The target is replication initiator protein A from bacteria, possibly a single domain of it: GLERALYRIARKHAGMQRGGWTCRVEVLRDKTGSDAQPKEFNRMLRRVIEADQHPDYAMGLTETTDKSPAVLFRLRGEAEALALAERMRAEEERRARFDAERKRAEEVDAHMDRLAGRS

Its site combines a helix, the loop that follows and neighboring strands, and is approached by this starting nanobody: QVQLVESGGGLVQPGGSLRLSCAASGFSINTIVMGWFRQDPGKEREFVAALRGIDSRTAYADSVKGRFTISRDNAKNTLYLQMNNPKPEDTAVYYCARSMLLISMGDPSTYDYWGQGTQVTVSS

Backbone model:
């Protein structure tokens, strides 16, 4: 139903995007392929937002600067999840750089040993 | 059905502290705006604090900044107002309210459900 369609849209467009993704309600109705009248679509949308049942994404009602209704899609615990993911990536990058430097140092030492043994 | 039930009001001395609670049912507080308002008899409701569930953004009335803290417990679906260093002018009935609209945190006209209120009295 509508809930599944909204969460497919969230995965496609918001993904892991920082700050979430905002989409006009009118555009969401088109993207979900809904043939409900606007008032009925809005009622169903509010119920999905109120229920808040998806484990990964939350939705909130907002407006664009021109006061058109819109939905903000956000990863749950986005700030905490993003901070953790960044720390984990930095850790992995530091470990990879350290390992690469060790390998390069070992290769240089091996090369120098070969050169010294020639003379 | 949406319900908001405030608790924790009472008498407090100036410079003390009091914590108000608002148990919400019928919806998740994680995706909407929850607010605290207060009202003296014969006056209009005054904004105190609000919390945007989806991203934890907060807003406070200037008169309570640095003294009051809004917070929540998502597991209990409950909103809190920690009132530190209360003053006699903080005496009022305090209301918990919700708004589905993320952009209007301090405007009472955007809140569609309200609790029954809890009295806070700060002794002079």
């Amino acid at each position: 139903g509508l809930e599944r369609a909204l969460y497919r849209i969230a995965r496609k467009h918001a993904g892991m995007q920082r700050g979430g993704w905002t989409c006009r309600v009118e555009v969401l109705r088109d993207k979900t392929g809904s043939d409900a009248q606007p008032k009925e679509f809005n009622r169903m949308l509010r119920r999905v937002i109120e229920a808040d049942q998806h484990p990964d994404y939350a939705m909130g009602l907002t407006e664009t600067t021109d006061k058109s209704p819109a939905v903000l899609f956000r990863l749950r615990g986005e700030a905490e999840a993003l901070a953790l993911a960044e720390r984990m990536r930095a850790e992995e990058e530091r470990r990879a750089r350290f390992d690469a430097e060790r390998k390069r140092a070992e290769e240089v030492d091996a090369h120098m040993d070969r050169l010294a043994g020639r003379s | 059905q949406v319900q908001l039930v405030e608790s924790g009001g009472g008498l407090v001395q100036p410079g003390g502290s009091l914590r108000l609670s608002c148990a919400a049912s019928g919806f998740s507080i994680n995706t909407i705006v929850m607010g605290w308002f207060r009202q003296d008899p014969g006056k209009e409701r005054e904004f105190v604090a609000a919390l945007r569930g989806i991203d934890s953004r907060t807003a406070y009335a200037d008169s309570v900044k640095g003294r009051f803290t809004i917070s929540r417990d998502n597991a209990k679906n409950t909103l809190y107002l920690q009132m530190n260093n209360p003053k006699p002018e903080d005496t009022a009935v305090y209301y918990c309210a919700r708004s589905m609209l993320l952009i209007s945190m301090g405007d009472p006209s955007t809140y569609d459900y309200w609790g029954q209120g809890t009295q806070v009295t700060v002794s002079s």

Both chains are numbered sequentially, with no antibody scheme. The target's helix supplies Arg46, Ile49 and Glu50, the loop Asp52, and the strands Ala58 to Glu63, Leu72 and Arg74. Every structure, gain and loss described here is a computational estimate, not a measurement. Each round makes swaps in the parent, the best nanobody so far.

Round 1. In CDR1, Thr31 hydrogen-bonds to the backbone of target Ile49 and touches Asp52. In CDR3, Leu102 lies against target Gly60, Leu61, Thr62 and Leu72, pairing backbones with Leu61. What do Thr31→Val and Leu102→Val do?

Result: The variant ranks far lower than the parent, with no reliable placement on the target. Valine lacks threonine's hydroxyl and leucine's reach, and either loss could matter.

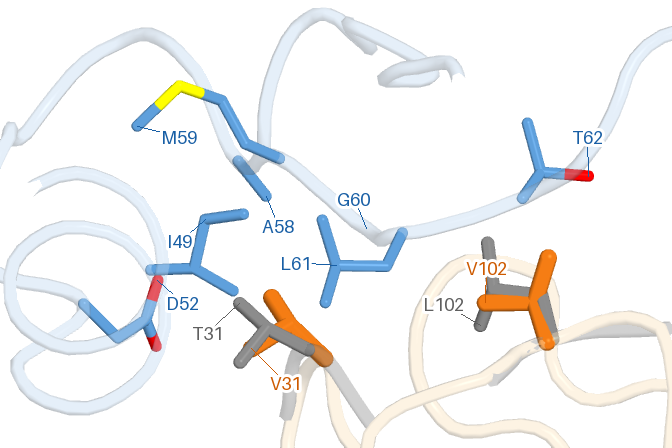
Thr31→Val and Leu102→Val near target Ile49, Asp52 and Leu61, with old side chains gray, new ones orange and target residues blue. Each close-up shows one of several predicted models, with close polar atoms joined by dashes; the discussion ignores those that don't recur across predictions.

Round 2. Binder Ser28 pairs backbones with target Glu50 and hydrogen-bonds to Asp52. In CDR2, Ile54 covers target Ala58, Met59, Leu72 and Arg74. How do Ser28→Gly and Ile54→Leu fare?

Result: They score below the parent, and the binding geometry is uncertain. Glycine may loosen the loop, while leucine's different branching may fit the strands less well.

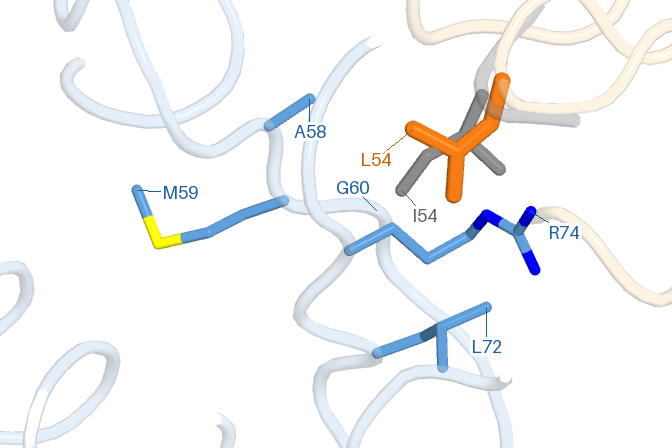
Ile54→Leu beside target Ala58, Met59, Leu72 and Arg74.

Round 3. Binder Asn30 hydrogen-bonds to target Asp52, and binder Asp55 forms a salt bridge with target Arg74. What follows from Asn30→Glu and Asp55→Glu?

Result: By the model, this design is far less likely to bind, and no trustworthy complex emerges. Glutamate at 30 probably repels target Asp52, and at 55 its extra length may misplace the charge.

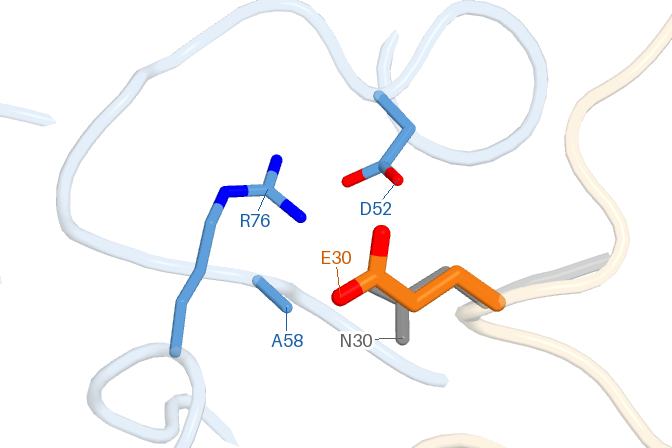
Asn30→Glu overlaid on the parent's pose, near target Asp52, Ala58 and Arg76.

Round 4. Binder Asn30 has its bond to target Asp52, while binder Leu101 rests on target Thr62. Where do Asn30→Ser and Leu101→Tyr rank?

Result: They rank lower than the parent. Serine keeps the bond, tyrosine hydrogen-bonds to target Arg46 and touches Leu61, and binder Thr31 gains contact with target Ala58. These contacts do not explain the decline.

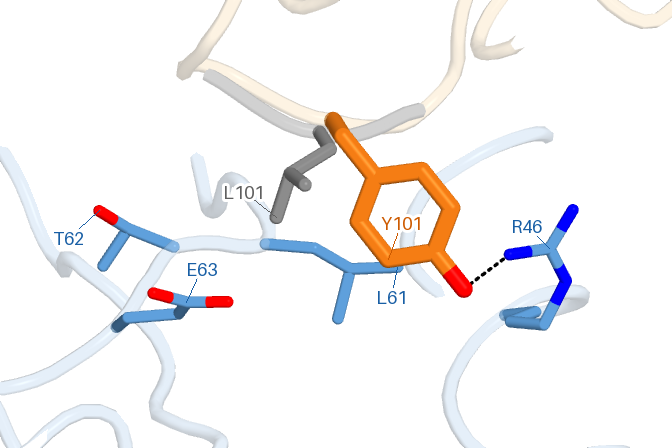
Leu101→Tyr with target Arg46, Leu61, Thr62 and Glu63.

Round 5. Binder Thr31 bonds to the target's Ile49 backbone and touches Asp52, whereas binder Ser104 has no lasting contact. What is the effect of Thr31→Ser and Ser104→Asn?

Result: The pair is superior by the score and is carried forward. Serine keeps both contacts and also settles against target Ile49, while the asparagine finds no steady partner. Shedding a methyl may allow a closer fit, though neither swap is tested alone.

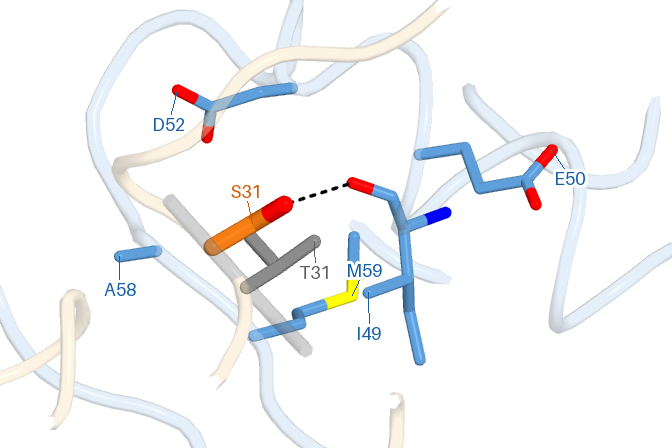
Thr31→Ser among target Ile49, Glu50 and Asp52.

Round 6. Binder Asp55 lies against target Arg74, and binder Met100 nestles among target Arg46, Ile49, Glu50 and Leu61. What happens with Asp55→Leu and Met100→His?

Result: The design scores far below the parent and cannot be placed with confidence. Leucine removes a negative charge beside arginine, and a rigid, polar histidine may suit the space between helix and strand poorly.

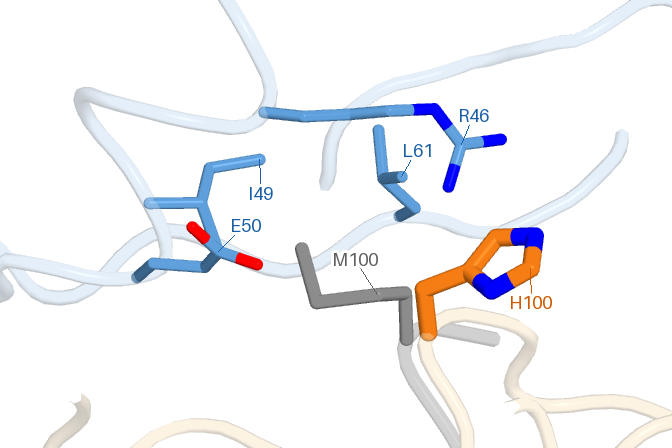
Met100→His superimposed on the parent's pose, with target Arg46, Ile49, Glu50 and Leu61.

Round 7. Binder Ile54 covers the patch around target Ala58 and Leu72, and binder Met100 spans target Ile49 and Leu61. How do Ile54→Phe and Met100→Trp compare?

Result: They are far inferior by the score, leaving the pose unresolved. Both positions stay hydrophobic, so the likely trouble is aromatic bulk at one or both.

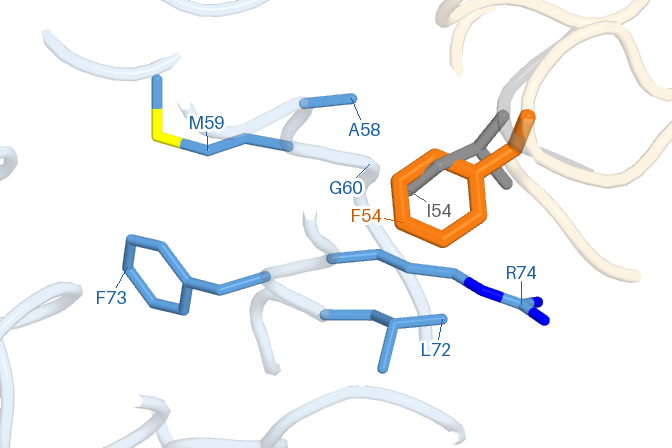
Ile54→Phe against target Ala58, Met59, Leu72 and Arg74.

Round 8. Binder Ile32 only grazes target Ile49, and binder Thr110 makes no consistent contact. What comes of Ile32→Val and Thr110→Glu?

Result: The variant ranks higher and becomes the parent. Neither new residue holds a contact with the target, so the interface offers no direct explanation. An effect on loop shape is possible.

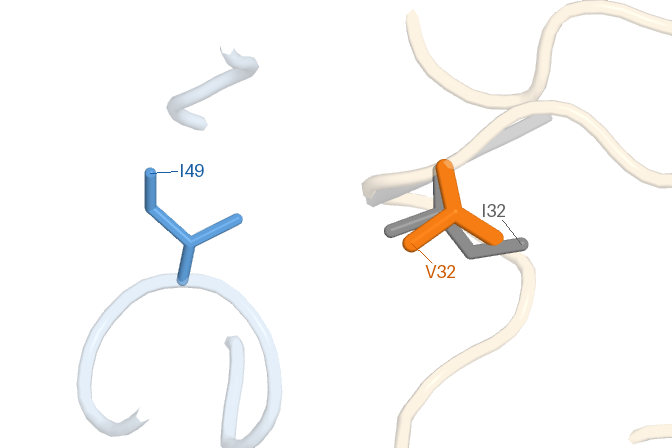
Ile32→Val shown with target Ile49.

Round 9. Binder Met100 sits between the target's helix and Leu61, and binder Leu102 follows the target strand from Gly60 to Thr62. What do Met100→Ala and Leu102→Tyr bring?

Result: Binding is much less likely, by the model, and no dependable arrangement appears. Alanine may leave a cavity, while tyrosine may crowd the backbone pairing.

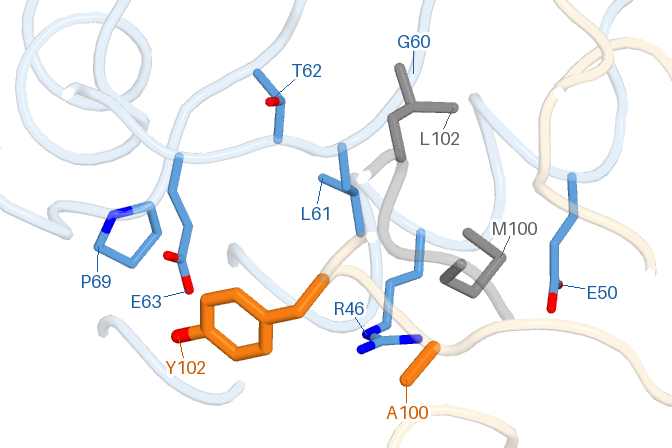
Met100→Ala and Leu102→Tyr laid over the parent's pose, near target Arg46, Glu50, Leu61 and Thr62.

Round 10. Binder Phe27 leans on target Glu50, and binder Ser31 fits against target Ile49 and Asp52. How does the design respond to Phe27→Leu and Ser31→Arg?

Result: It ranks far lower, with no clear binding mode. Arginine is probably too large for serine's niche, and leucine offers less surface than the ring it replaces.

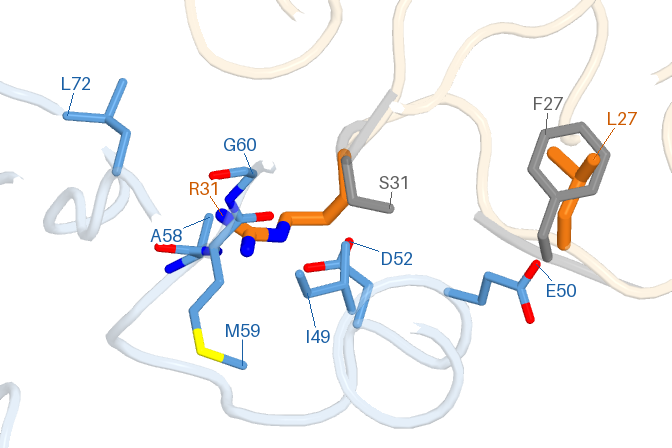
Phe27→Leu and Ser31→Arg overlaid on the parent's pose, beside target Ile49, Glu50 and Asp52.

Round 11. Binder Ser31 and Met100 both touch target Ile49, with the serine also bonding to its backbone. What about Ser31→Ile and Met100→Leu?

Result: The pair scores well below the parent, a large drop, and its contacts cannot be trusted. Isoleucine has no hydroxyl to donate a hydrogen bond, and branched leucine may not reach where flexible methionine does.

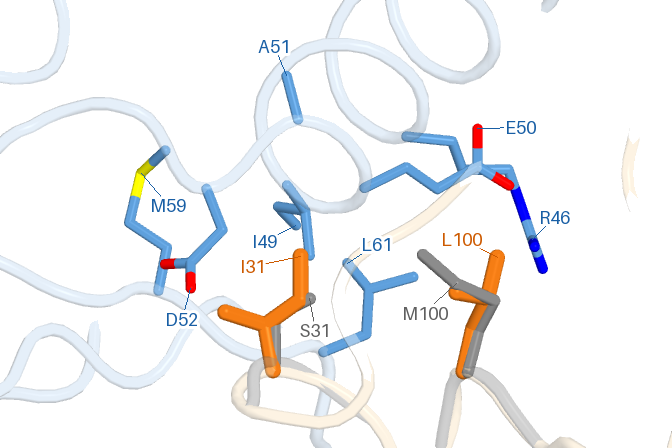
Ser31→Ile and Met100→Leu set onto the parent's pose, with target Arg46, Ile49, Asp52 and Leu61.

Round 12. Binder Phe27 contacts target Glu50, and binder Ile54 lies across target Ala58, Met59, Leu72 and Arg74. Where do Phe27→Lys and Ile54→Gln leave the design?

Result: It is far inferior by the score and has no settled pose. Although lysine could in principle pair with glutamate, both swaps give up nonpolar surface, which plausibly costs more.

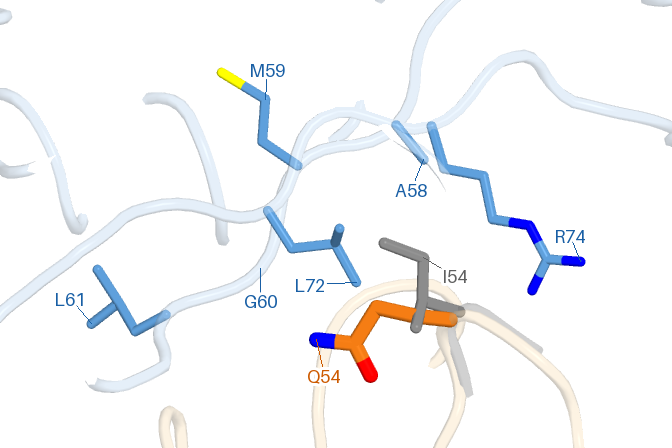
Ile54→Gln superimposed on the parent's pose, near target Ala58, Met59, Leu72 and Arg74.

Round 13. Binder Ser31 bonds to the target's Ile49 backbone, and Arg98 in CDR3 forms a salt bridge with target Glu50. How do Ser31→Thr and Arg98→Lys score?

Result: They score far below the parent, without a convincing complex. Threonine is accommodated in the starting design, so suspicion falls mainly on lysine, which keeps the charge but lacks arginine's reach and broad hydrogen-bonding tip.

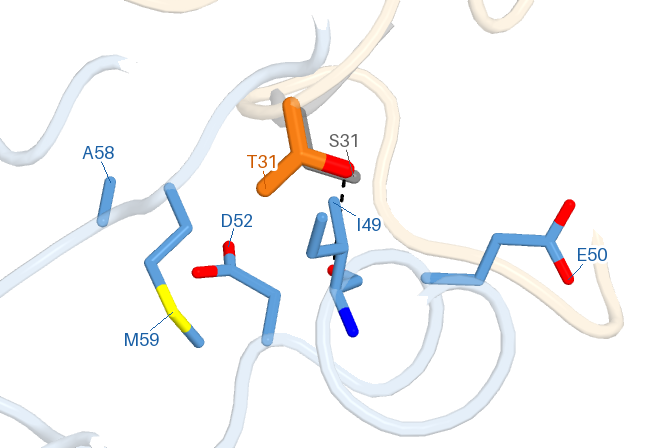
Ser31→Thr next to target Ile49, Glu50 and Asp52.

Round 14. Binder Arg98 pairs with target Glu50, and binder Ile103 rests against target Glu63. What follows from Arg98→Phe and Ile103→Leu?

Result: The model rates the variant far less likely to bind and leaves its position in doubt. Phenylalanine cannot form the salt bridge, a likely cause, though the reshaped side chain at 103 may contribute.

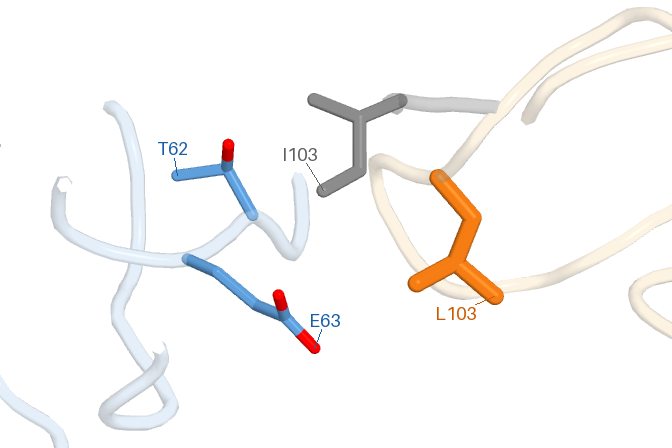
Ile103→Leu laid over the parent's pose, with target Thr62 and Glu63.

Round 15. In the current parent, binder Asn30 merely brushes target Asp52, and binder Gly106 has no regular target partner. What do Asn30→Tyr and Gly106→Ala do?

Result: The design scores above the parent and replaces it. Tyrosine lies against target Ala58 and Arg76 and hydrogen-bonds to the backbone of Gly77, while the new alanine makes no stable contact. Target Glu80 gains a hydrogen bond from binder Ser56 and a salt bridge from Arg72 of the nanobody framework. The ring and its hydroxyl appear to extend the interface, although alanine may also help by stiffening CDR3.

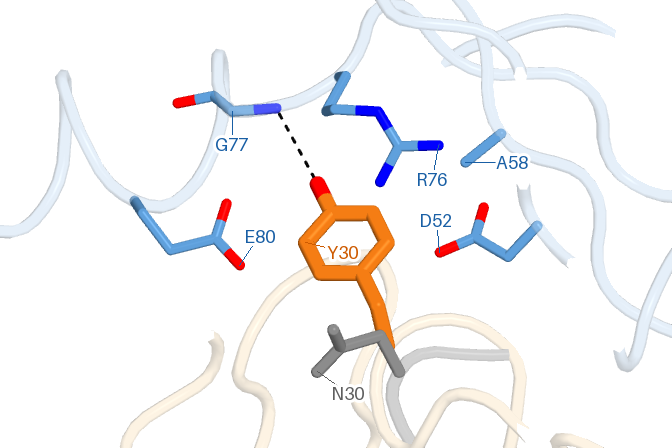
Asn30→Tyr with target Asp52, Ala58, Arg76, Gly77 and Glu80.

Round 16. Binder Tyr30 engages target Ala58, Arg76 and Gly77, and binder Asp55 pairs with target Arg74. How do Tyr30→Gln and Asp55→Gln fare?

Result: They rank far lower, and the model finds no reliable fit. Glutamine can hydrogen-bond, but it probably substitutes for neither a ring nor a charge.

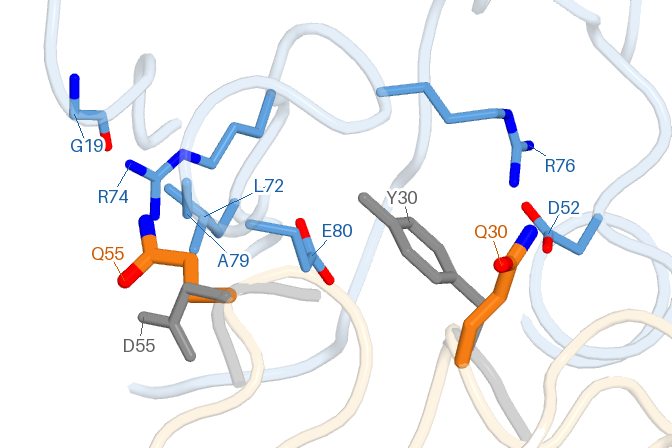
Tyr30→Gln and Asp55→Gln overlaid on the parent's pose, near target Asp52, Arg74, Arg76 and Glu80.

Round 17. Binder Tyr30 reaches target Ala58, Arg76 and Gly77, while binder Ser56 hydrogen-bonds to target Glu80. What is the effect of Tyr30→Ile and Ser56→Ala?

Result: The variant is far inferior by the score, and the nanobody shifts. Isoleucine only skims target Ala58, and alanine holds no contact. Binder Ser31 gains a bond to the target's Met59 backbone, and binder Arg52 bonds to and touches target Thr62. However, binder Phe27 and Ser28 lose their contact and backbone bond, respectively, with target Glu50, and binder Ser31 no longer rests on target Asp52. Removing the ring and both hydroxyls may release one edge of the interface.

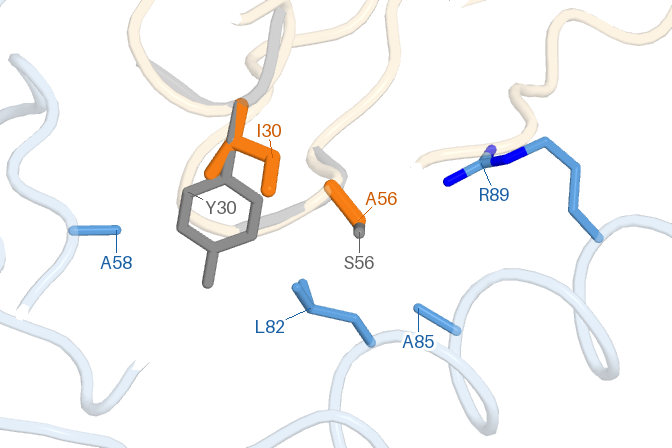
Tyr30→Ile and Ser56→Ala, with the parent laid onto the new pose, near target Ala58, Leu82, Ala85 and Arg89.

The best design comes from round 15 and carries Asn30→Tyr, Thr31→Ser, Ile32→Val, Ser104→Asn, Gly106→Ala and Thr110→Glu. It ranks far higher than the start, and its interface is predicted with confidence.

Its sequence is: QVQLVESGGGLVQPGGSLRLSCAASGFSIYSVVMGWFRQDPGKEREFVAALRGIDSRTAYADSVKGRFTISRDNAKNTLYLQMNNPKPEDTAVYYCARSMLLINMADPSEYDYWGQGTQVTVSS

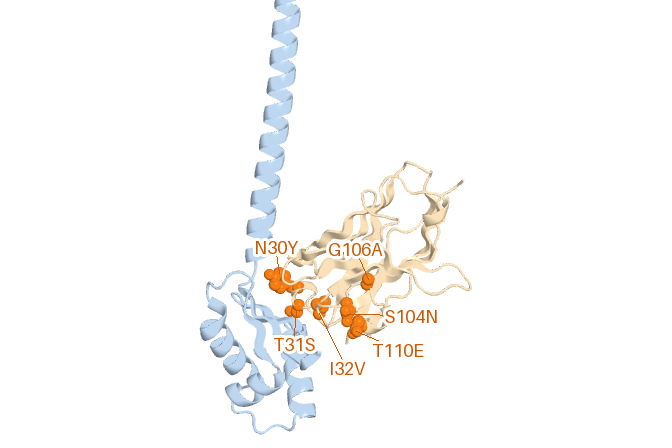
The whole final complex, with the target pale blue, the binder pale orange and side chains that differ from the start as orange spheres.

Against this target, the predictions favor a closely fitted nonpolar center: binder Met100 between helix and strand, Ile54 over the strand surface, and Leu102 pairing backbones with target Leu61, flanked by binder Leu101 and Ile103. In CDR1 they favor Phe27 and Ser28 against target Glu50, a small hydroxyl side chain at 31 for the target's Ile49 backbone, and tyrosine at 30 reaching target Arg76 and Gly77. Complementary charges surround these contacts. Binder Arg98, Asp55, Asp112 and Arg72 meet target Glu50, Arg74, Arg46 and Glu80, respectively, with binder Ser56 also bonding to Glu80.

Because the swaps come in pairs, the lesson at any single position is an inference. With that limit, the predictions argue against bulky or nonpolar residues at 31, losing the rings at 27 and 30, reshaping 54, 100 or 102, and altering the charged side chains at 55 and 98, even when the replacement looks conservative.